# Mutating an antibody Fv against a biotin attachment protein

The Fv covered a patch of strands and loops on a Comamonadaceae biotin attachment protein, where hydrophobic side chains lay among acidic residues and a histidine. All structures and binding effects described here were computed, not measured.

Target: MNITLPDAAWEGVEASVEALVDRWLVQEGDTVRQCQPLATVVLVKASQDIEAPMNGRVTHILVTAGHTFHRGQPIATLERLP

Starting Fv: VH: QVQLVQSGAEVRKPGASVKVSCKASGDSFGYLAMSWVRQAPGQGLEWMGGIVPAFDYINYAQAFQGRVTITANESTSTAYMELSSLRSEDTAIYYCAREDEETNYIAYWGAGTLVTVSS VL: DIQMTQSPSTLSASIGDRVTITCRASEGVDKFLAWYQQKPGKAPKLLIYKASSLQSGAPSRFSGSGSGTDFTLTISSLQPDDFATYYCQQQYDATLTFGGGTKLEIK

Computed backbone of the complex, before any changes:
Amino acid sequence: MNITLPDAAWEGVEASVEALVDRWLVQEGDTVRQCQPLATVVLVKASQDIEAPMNGRVTHILVTAGHTFHRGQPIATLERLP
Amino acid sequence: QVQLVQSGAEVRKPGASVKVSCKASGDSFGYLAMSWVRQAPGQGLEWMGGIVPAFDYINYAQAFQGRVTITANESTSTAYMELSSLRSEDTAIYYCAREDEETNYIAYWGAGTLVTVSS
Amino acid sequence: DIQMTQSPSTLSASIGDRVTITCRASEGVDKFLAWYQQKPGKAPKLLIYKASSLQSGAPSRFSGSGSGTDFTLTISSLQPDDFATYYCQQQYDATLTFGGGTKLEIK
Repeated sequence: MNITLPDAAWEGVEASVEALVDRWLVQEGDTVRQCQPLATVVLVKASQDIEAPMNGRVTHILVTAGHTFHRGQPIATLERLP
Repeated sequence: QVQLVQSGAEVRKPGASVKVSCKASGDSFGYLAMSWVRQAPGQGLEWMGGIVPAFDYINYAQAFQGRVTITANESTSTAYMELSSLRSEDTAIYYCAREDEETNYIAYWGAGTLVTVSS
Repeated sequence: DIQMTQSPSTLSASIGDRVTITCRASEGVDKFLAWYQQKPGKAPKLLIYKASSLQSGAPSRFSGSGSGTDFTLTISSLQPDDFATYYCQQQYDATLTFGGGTKLEIK
């Protein structure tokens, strides 16, 4: 499952604008719970957390701290766990 | 293609400041990190700091905190590094270094700017 | 800042040898580690990114491995062009750090 900054965060934002990952709060291989903060990101000078949408394991981090991403771009992948 | 053009060699006395420029072309200037890395004669690579220009997102190595100022001008696609309170041990080649847009690892380097600090 | 410790600082080897250089991080950096080659008077050149991915244009005799705190660069069969200084670099956080370097010399 792809982890993204949800579309709701991008409402009213021009399509060419990117967000930045400030830091990761987890590593690849970590087990996470639903609603657990995974990363802090910046969009249009506002900081917010990206949370786990479900219980799972972080399989890949795709965008590391200090790097930017587009709307809809996956920044990590999560394997669903019970 | 990504190109990085640095300003020319500088000579300074101890206690002075120096400002080195790095003009980038061939990439998304605002959304890619630009790093400053120095290398004293016969020594290793030392990351000084970096900036993501569109975010004014700046990080400094602890060793340079308080002496280095990194800035960027998006309209000219130019990054700057200013080092203050210069000492003889600041004599080094100062590189700007640019991350590859696909991998986000440093892959492009300027030719370096020699800064000599002598009394 | 995350400290990166390379070992050995100097390594003597002969053409054809298998060479291993190690890098240890003071805290976990996941797989966010790169290896650079530098020859005298030149800027560094990226060899390996994300611990084990070979950079485009780098020779296939170079390989990287490791995750977390312990990383290895391997040259499977040393060539004359490989005598250089090698640096690891972490980018787990936005404050990058290089290792101290490993100078690879002709035995």

Numbering is sequential along each chain. H: and L: mark the binder's heavy and light chains, and target residues have no prefix. Initially, CDR-H1 met E18 and T68, CDR-H2 covered L20, CDR-H3 engaged H67, and the light chain lay over Q27, E28, I61 and T64. Each design was compared with the reference, the best design up to that point.

## L:D93W

In CDR-L3, L:D93 only grazed A65. Its mutation to tryptophan was classified as affinity-neutral in the prediction. The indole merely brushed Q27, apparently finding nowhere to bury its bulk, and the reference stood.

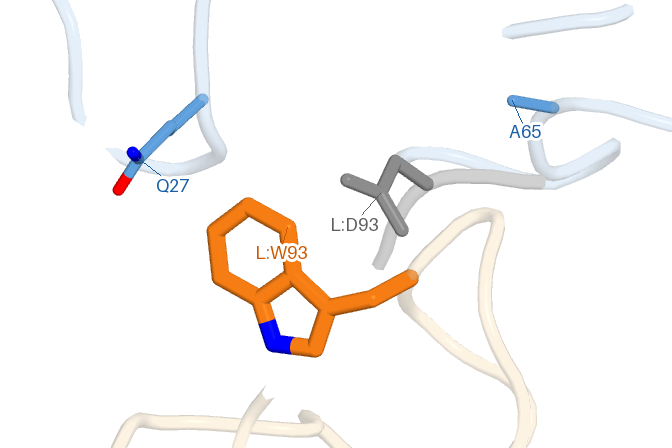
L:D93W beside Q27 and A65, with the old side chain gray, the new one orange and target residues blue. Dashes in these pictures mark polar contacts in a single prediction; the description keeps to bonds found in a majority of the models.

## H:Y57F

H:Y57, in CDR-H2, packed against L20, D22 and G66 and hydrogen-bonded to D22. Against the reference, H:Y57F was predicted to bind equivalently, and it was not kept. Phenylalanine preserved the packing without the hydrogen bonds, suggesting that the hydroxyl was dispensable.

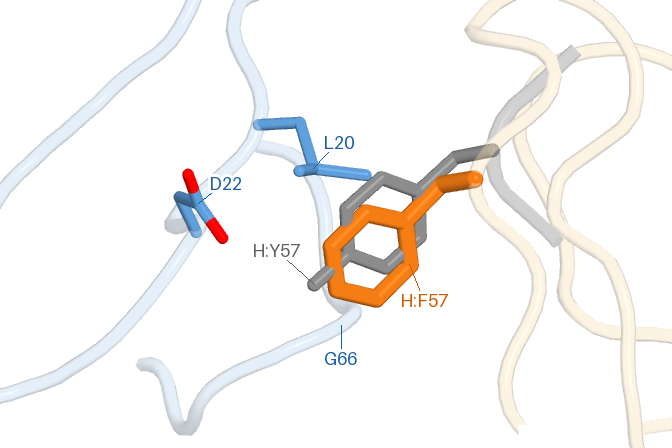
H:Y57F with L20, D22 and G66.

## H:E99T/L:G28H/L:D30R/L:F32I

H:E99 in CDR-H3 hydrogen-bonded to H67. In CDR-L1, L:G28 grazed Q27, L:D30 bonded to the E28 backbone, and L:F32 packed against I61 and T64. This variant looked like a far worse binder in the model. None of the replacements made more than a glancing contact, even arginine near acidic E28, so the combined losses probably mattered.

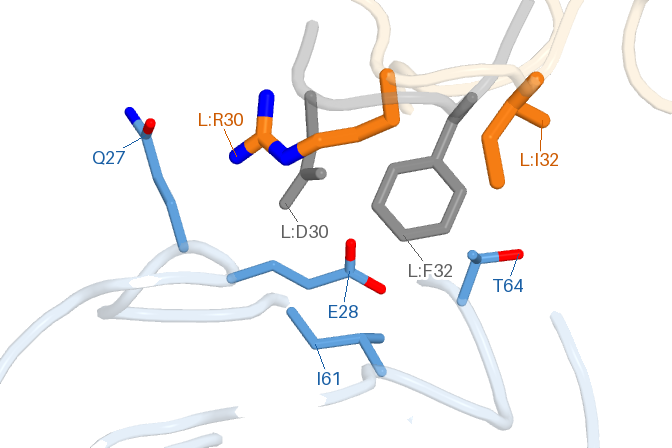
L:D30R and L:F32I with Q27, E28, I61 and T64.

## H:Y57K/L:D30Y/L:Q91S/L:D93V

H:Y57 lay over L20, D22 and G66, and L:D30 against E28, while L:Q91 and L:D93 skimmed T64, A65 and H67 between them. Predicted target engagement fell sharply. No reliable binding arrangement emerged, so contacts could not explain the loss.

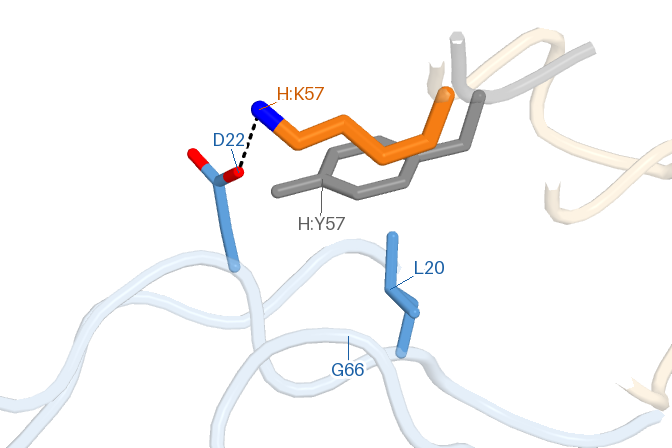
H:Y57K with L20, D22 and G66.

## H:N104G

H:N104, in CDR-H3, packed against H67 and bonded to it through its own backbone. The glycine mutant was computed to be affinity-neutral and was set aside. The packing vanished but the backbone bond survived, suggesting that the asparagine side chain added little.

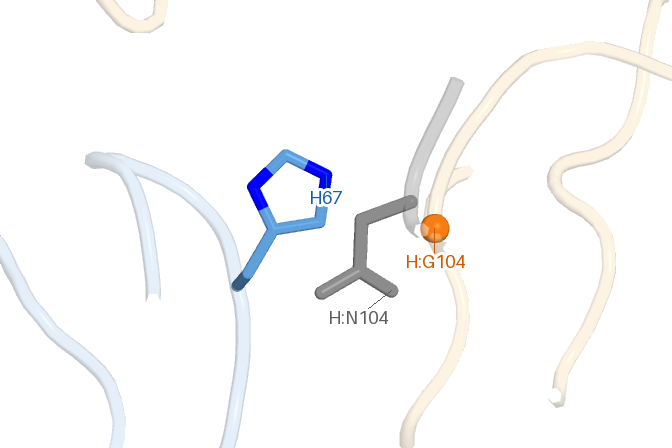
H:N104G beside H67.

## H:N104Q

The same asparagine, resting on H67, was lengthened by one methylene. Predicted binding was stronger, and H:N104Q became the reference. Glutamine kept both H67 contacts and reached the T68 backbone with a hydrogen bond. L:Q91 also gained a backbone bond to T64 while other light-chain contacts loosened, leaving the cause uncertain.

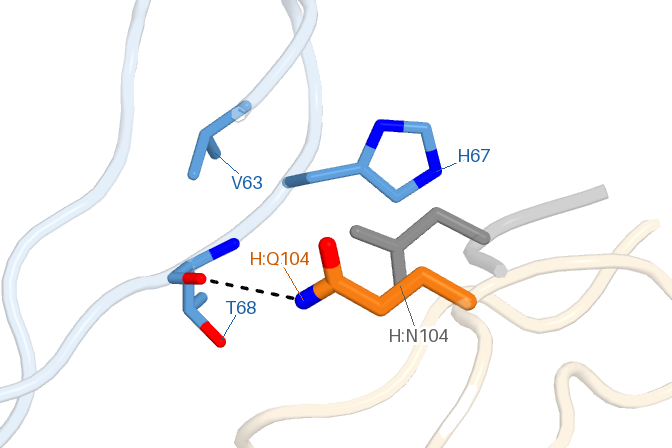
H:N104Q with V63, H67 and T68.

## L:Y92W

L:Y92, in CDR-L3, now only brushed Q27, T64 and A65. The L:Y92W variant looked like a better binder in the model and was carried forward. Tryptophan packed against W24, Q27 and I61, its larger ring probably covering hydrophobic surface that tyrosine had missed.

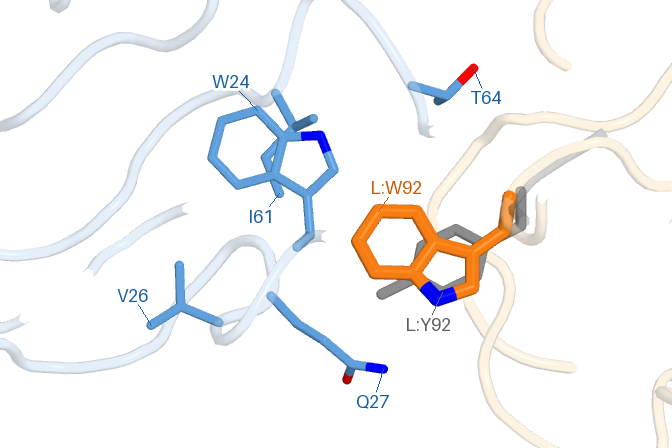
L:Y92W with W24, V26, Q27, I61 and T64.

## H:F55S/L:G28S/L:D30S/L:A94Y

H:F55 in CDR-H2 covered A19, L20, V42 and T68. L:G28 grazed Q27, L:D30 met E28, and L:A94 rested on A65. Computed engagement was reduced. The light-chain serines hydrogen-bonded to Q27 and E28, but H:S55 and L:Y94 scarcely reached the target. The new polar contacts may not have repaid the lost packing.

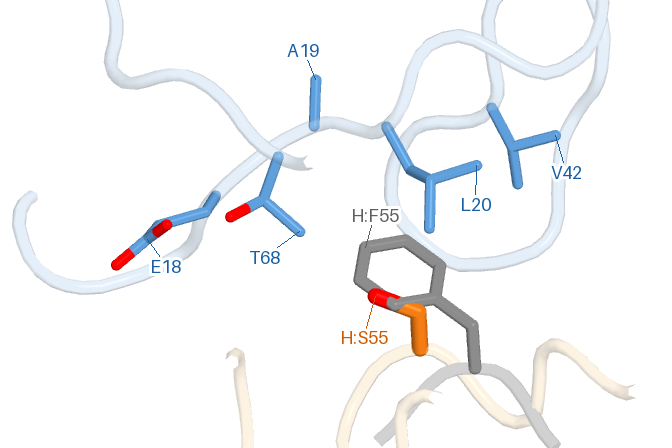
H:F55S with E18, A19, L20, V42 and T68.

## H:Y31S/H:V52F/L:K31R/L:W92H

H:Y31 in CDR-H1 engaged V17, E18 and T68, and H:V52 touched L20. L:K31 skimmed E28, and L:W92 covered W24, Q27 and I61. The mutant was predicted to be strongly affinity-reducing. Two large aromatics had been replaced, but without a dependable modelled complex the cause remained unknown.

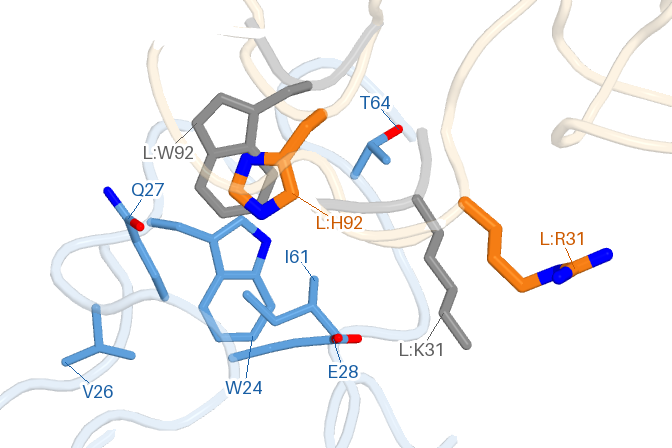
L:W92H and L:K31R with W24, V26, Q27, E28, I61 and T64.

## L:F32M

L:F32 lay against I61 and T64. Relative to the reference, L:F32M was expected to bind more weakly. Methionine retained T64 but lost I61, and H:Y31 lost its bond to the E18 backbone. A flexible chain was probably a poor substitute for the flat ring.

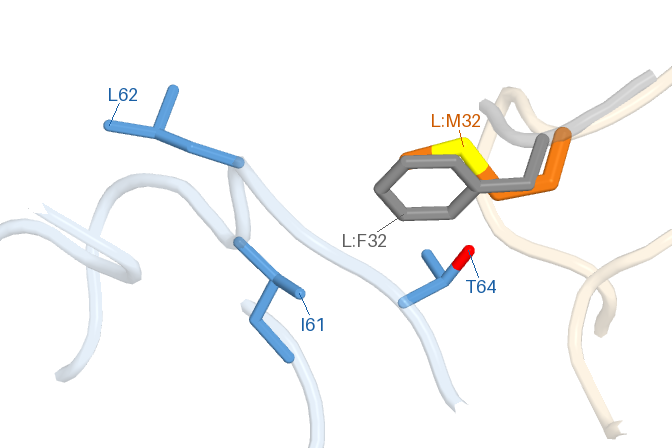
L:F32M with I61, L62 and T64.

## H:A33R/H:A54G/H:E101K/L:D30N

H:A33, H:A54 and H:E101, one in each heavy-chain CDR, made no lasting target contact, while L:D30 sat close to the like-charged E28. The model made this variant a better binder, and all four mutations entered the reference. H:R33 hydrogen-bonded to H67, and H:G54 grazed K45. H:K101 formed a salt bridge with E18 and bonded to T68, while L:N30 packed against E28 without a charge clash. A better match to the acidic surface was plausible, although no mutation could be credited alone.

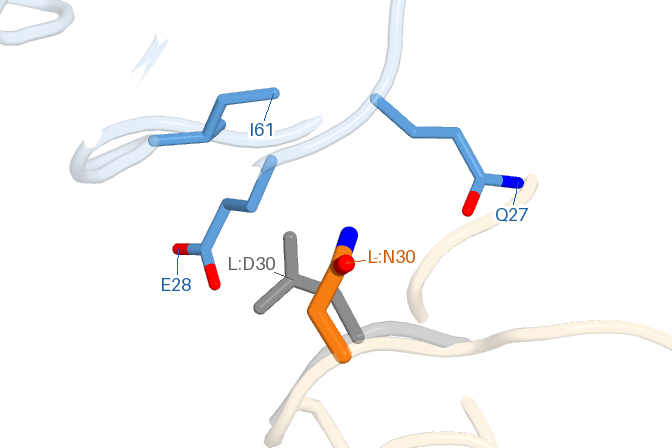
L:D30N with Q27, E28 and I61.

## H:Q104A

H:Q104 contacted H67 and bonded to the T68 backbone. With alanine, predicted engagement was comparable, and glutamine stayed. Both H67 contacts persisted, whereas the T68 bonds from this position and H:K101 disappeared. Glutamine's extra hydrogen bond therefore seemed inessential, at least in this background.

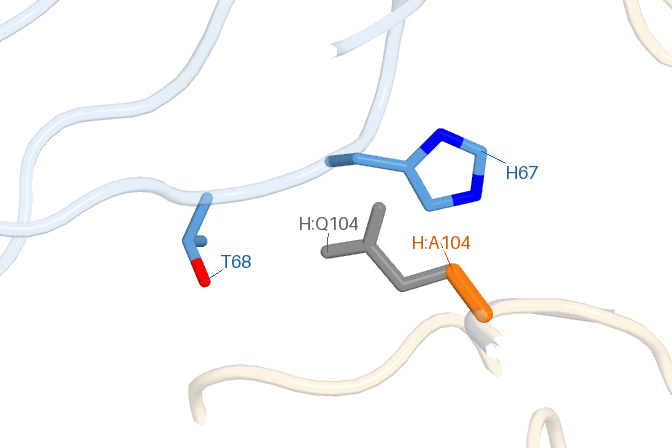
H:Q104A with H67 and T68.

## H:Y57T/H:E99L/H:Q104H/L:N30Q

H:Y57 spanned L20, D22 and G66, H:E99 and H:Q104 bonded to H67, and L:N30 touched E28. The prediction classed this mutant as affinity-reducing. H:H104 still held H67 and L:Q30 added contacts, but H:T57 kept only L20, H:L99 could not hydrogen-bond, and H:K101 lost its salt bridge. Any of these losses could have contributed.

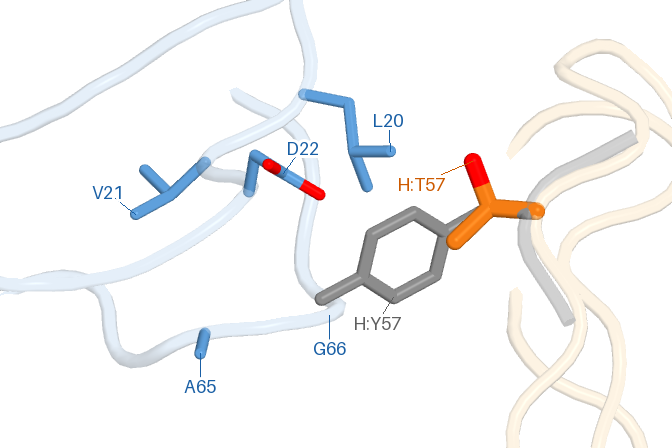
H:Y57T with L20, V21, D22, A65 and G66.

## L:F32L

Leucine replaced the ring that bridged I61 and T64. Modelled binding was far weaker than that of the reference. Like methionine, leucine held only T64, and heavy-chain contacts with H67, V42 and T68 also lapsed. Hydrophobicity alone seemed insufficient, and the ring may have helped to seat the whole Fv.

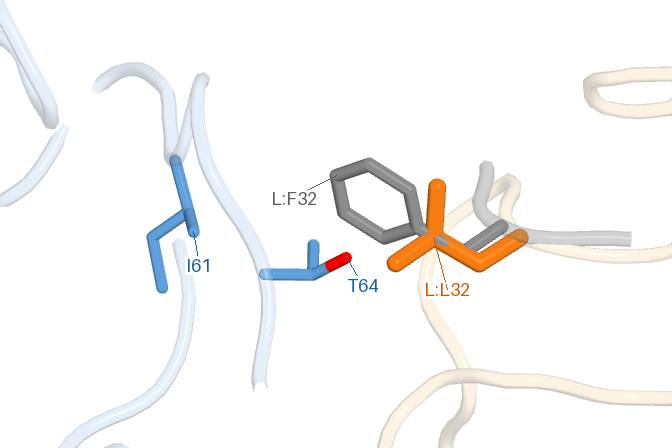
L:F32L with I61 and T64.

## H:R33T/H:Y57L/L:G28P/L:N30S

H:R33 bonded to H67, H:Y57 covered L20, D22 and G66, and L:G28 and L:N30 bordered Q27 and E28. This variant was predicted to be a much worse binder. L:S30 bonded to E28, but H:T33 lost H67, H:L57 retained only L20, and L:P28 made no stable contact. The thinner heavy-chain interface was a possible cause.

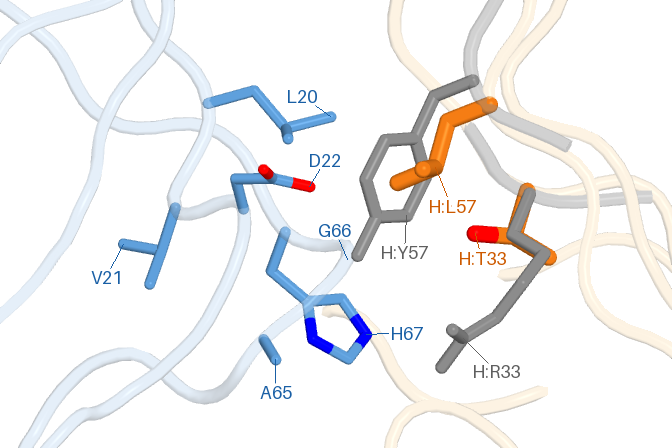
H:Y57L and H:R33T with L20, V21, D22, A65, G66 and H67.

## H:G54V/H:F55P/H:Y57R/L:A94L

H:G54 and L:A94 grazed K45 and A65, respectively, while H:F55 and H:Y57 both lay against L20 and its neighbours. Computed engagement was greatly reduced. H:R57 formed a salt bridge with D22, L:L94 packed against A65 and H:V54 brushed T68, but H:P55 kept only L20. The added contacts apparently could not offset a CDR-H2 reshaped and stripped of both aromatic rings.

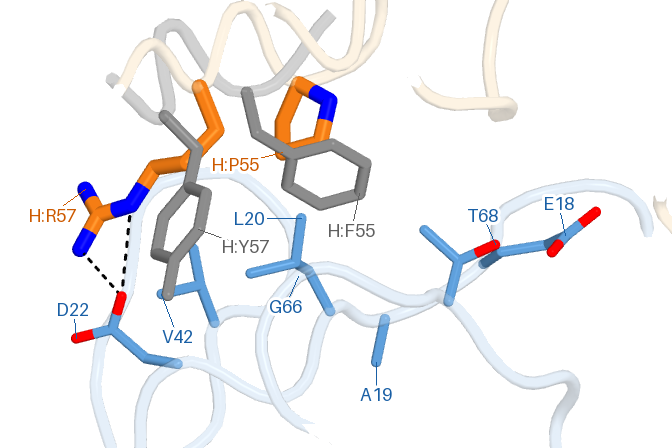
H:Y57R and H:F55P with E18, A19, L20, D22, V42, G66 and T68.

## H:Y57L

The tyrosine over L20, D22 and G66 was here changed to leucine alone. The mutation was predicted to reduce affinity. Leucine packed only against L20, although H:G54 gained a backbone bond to K45. Since phenylalanine had been tolerated, the ring's reach to D22 and G66 seemed to be what mattered.

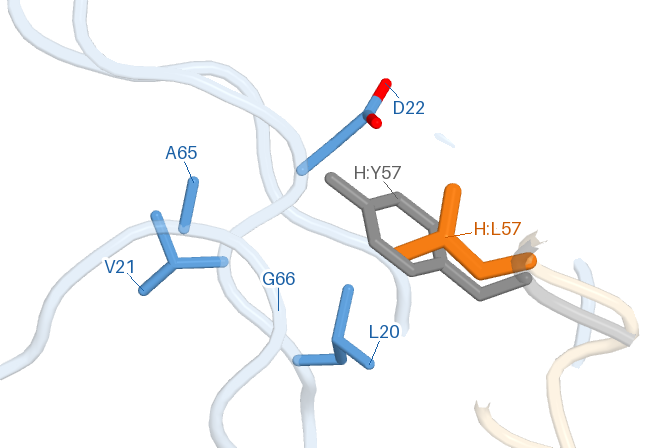
H:Y57L with L20, V21, D22, A65 and G66.

## What the predictions favored

The best design carried H:A33R/H:A54G/H:E101K/H:N104Q/L:D30N/L:Y92W. It was predicted to bind far better than the starting Fv, through a confidently modelled interface.

Final Fv: VH: QVQLVQSGAEVRKPGASVKVSCKASGDSFGYLRMSWVRQAPGQGLEWMGGIVPGFDYINYAQAFQGRVTITANESTSTAYMELSSLRSEDTAIYYCAREDKETQYIAYWGAGTLVTVSS VL: DIQMTQSPSTLSASIGDRVTITCRASEGVNKFLAWYQQKPGKAPKLLIYKASSLQSGAPSRFSGSGSGTDFTLTISSLQPDDFATYYCQQQWDATLTFGGGTKLEIK

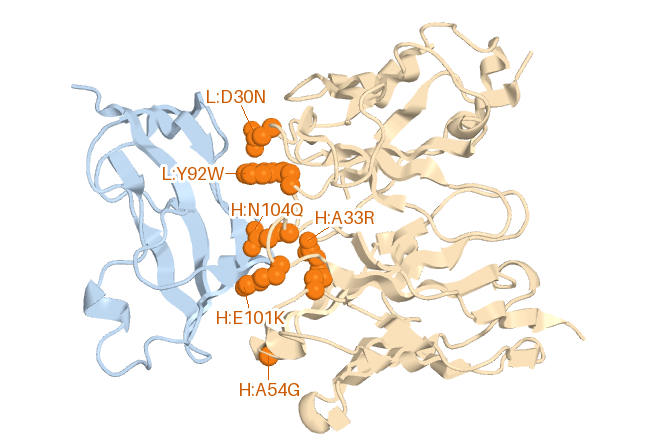
The final complex, with the target pale blue, the binder pale orange and the side chains that differ from the start as orange spheres.

The predictions favored aromatic rings on the target's hydrophobic surfaces. Single mutations supported tryptophan at L:92 against W24 and I61, phenylalanine at L:32 across I61 and T64, and tyrosine or phenylalanine at H:57 over L20, D22 and G66. H:F55 and H:Y31 also packed broadly, but were changed only alongside other residues.

Around H67 and T68, the favored design offered hydrogen bonds from H:R33, H:E99 and H:Q104, although alanine later served about as well at H:104. Near the acidic residues, it placed a positive H:K101 by E18 and a neutral L:N30 by E28, choices supported only as part of a group. The clearest thing to avoid was exchanging an interface ring for a small or aliphatic side chain: every design that did so was predicted to bind worse, even when it gained a hydrogen bond or salt bridge.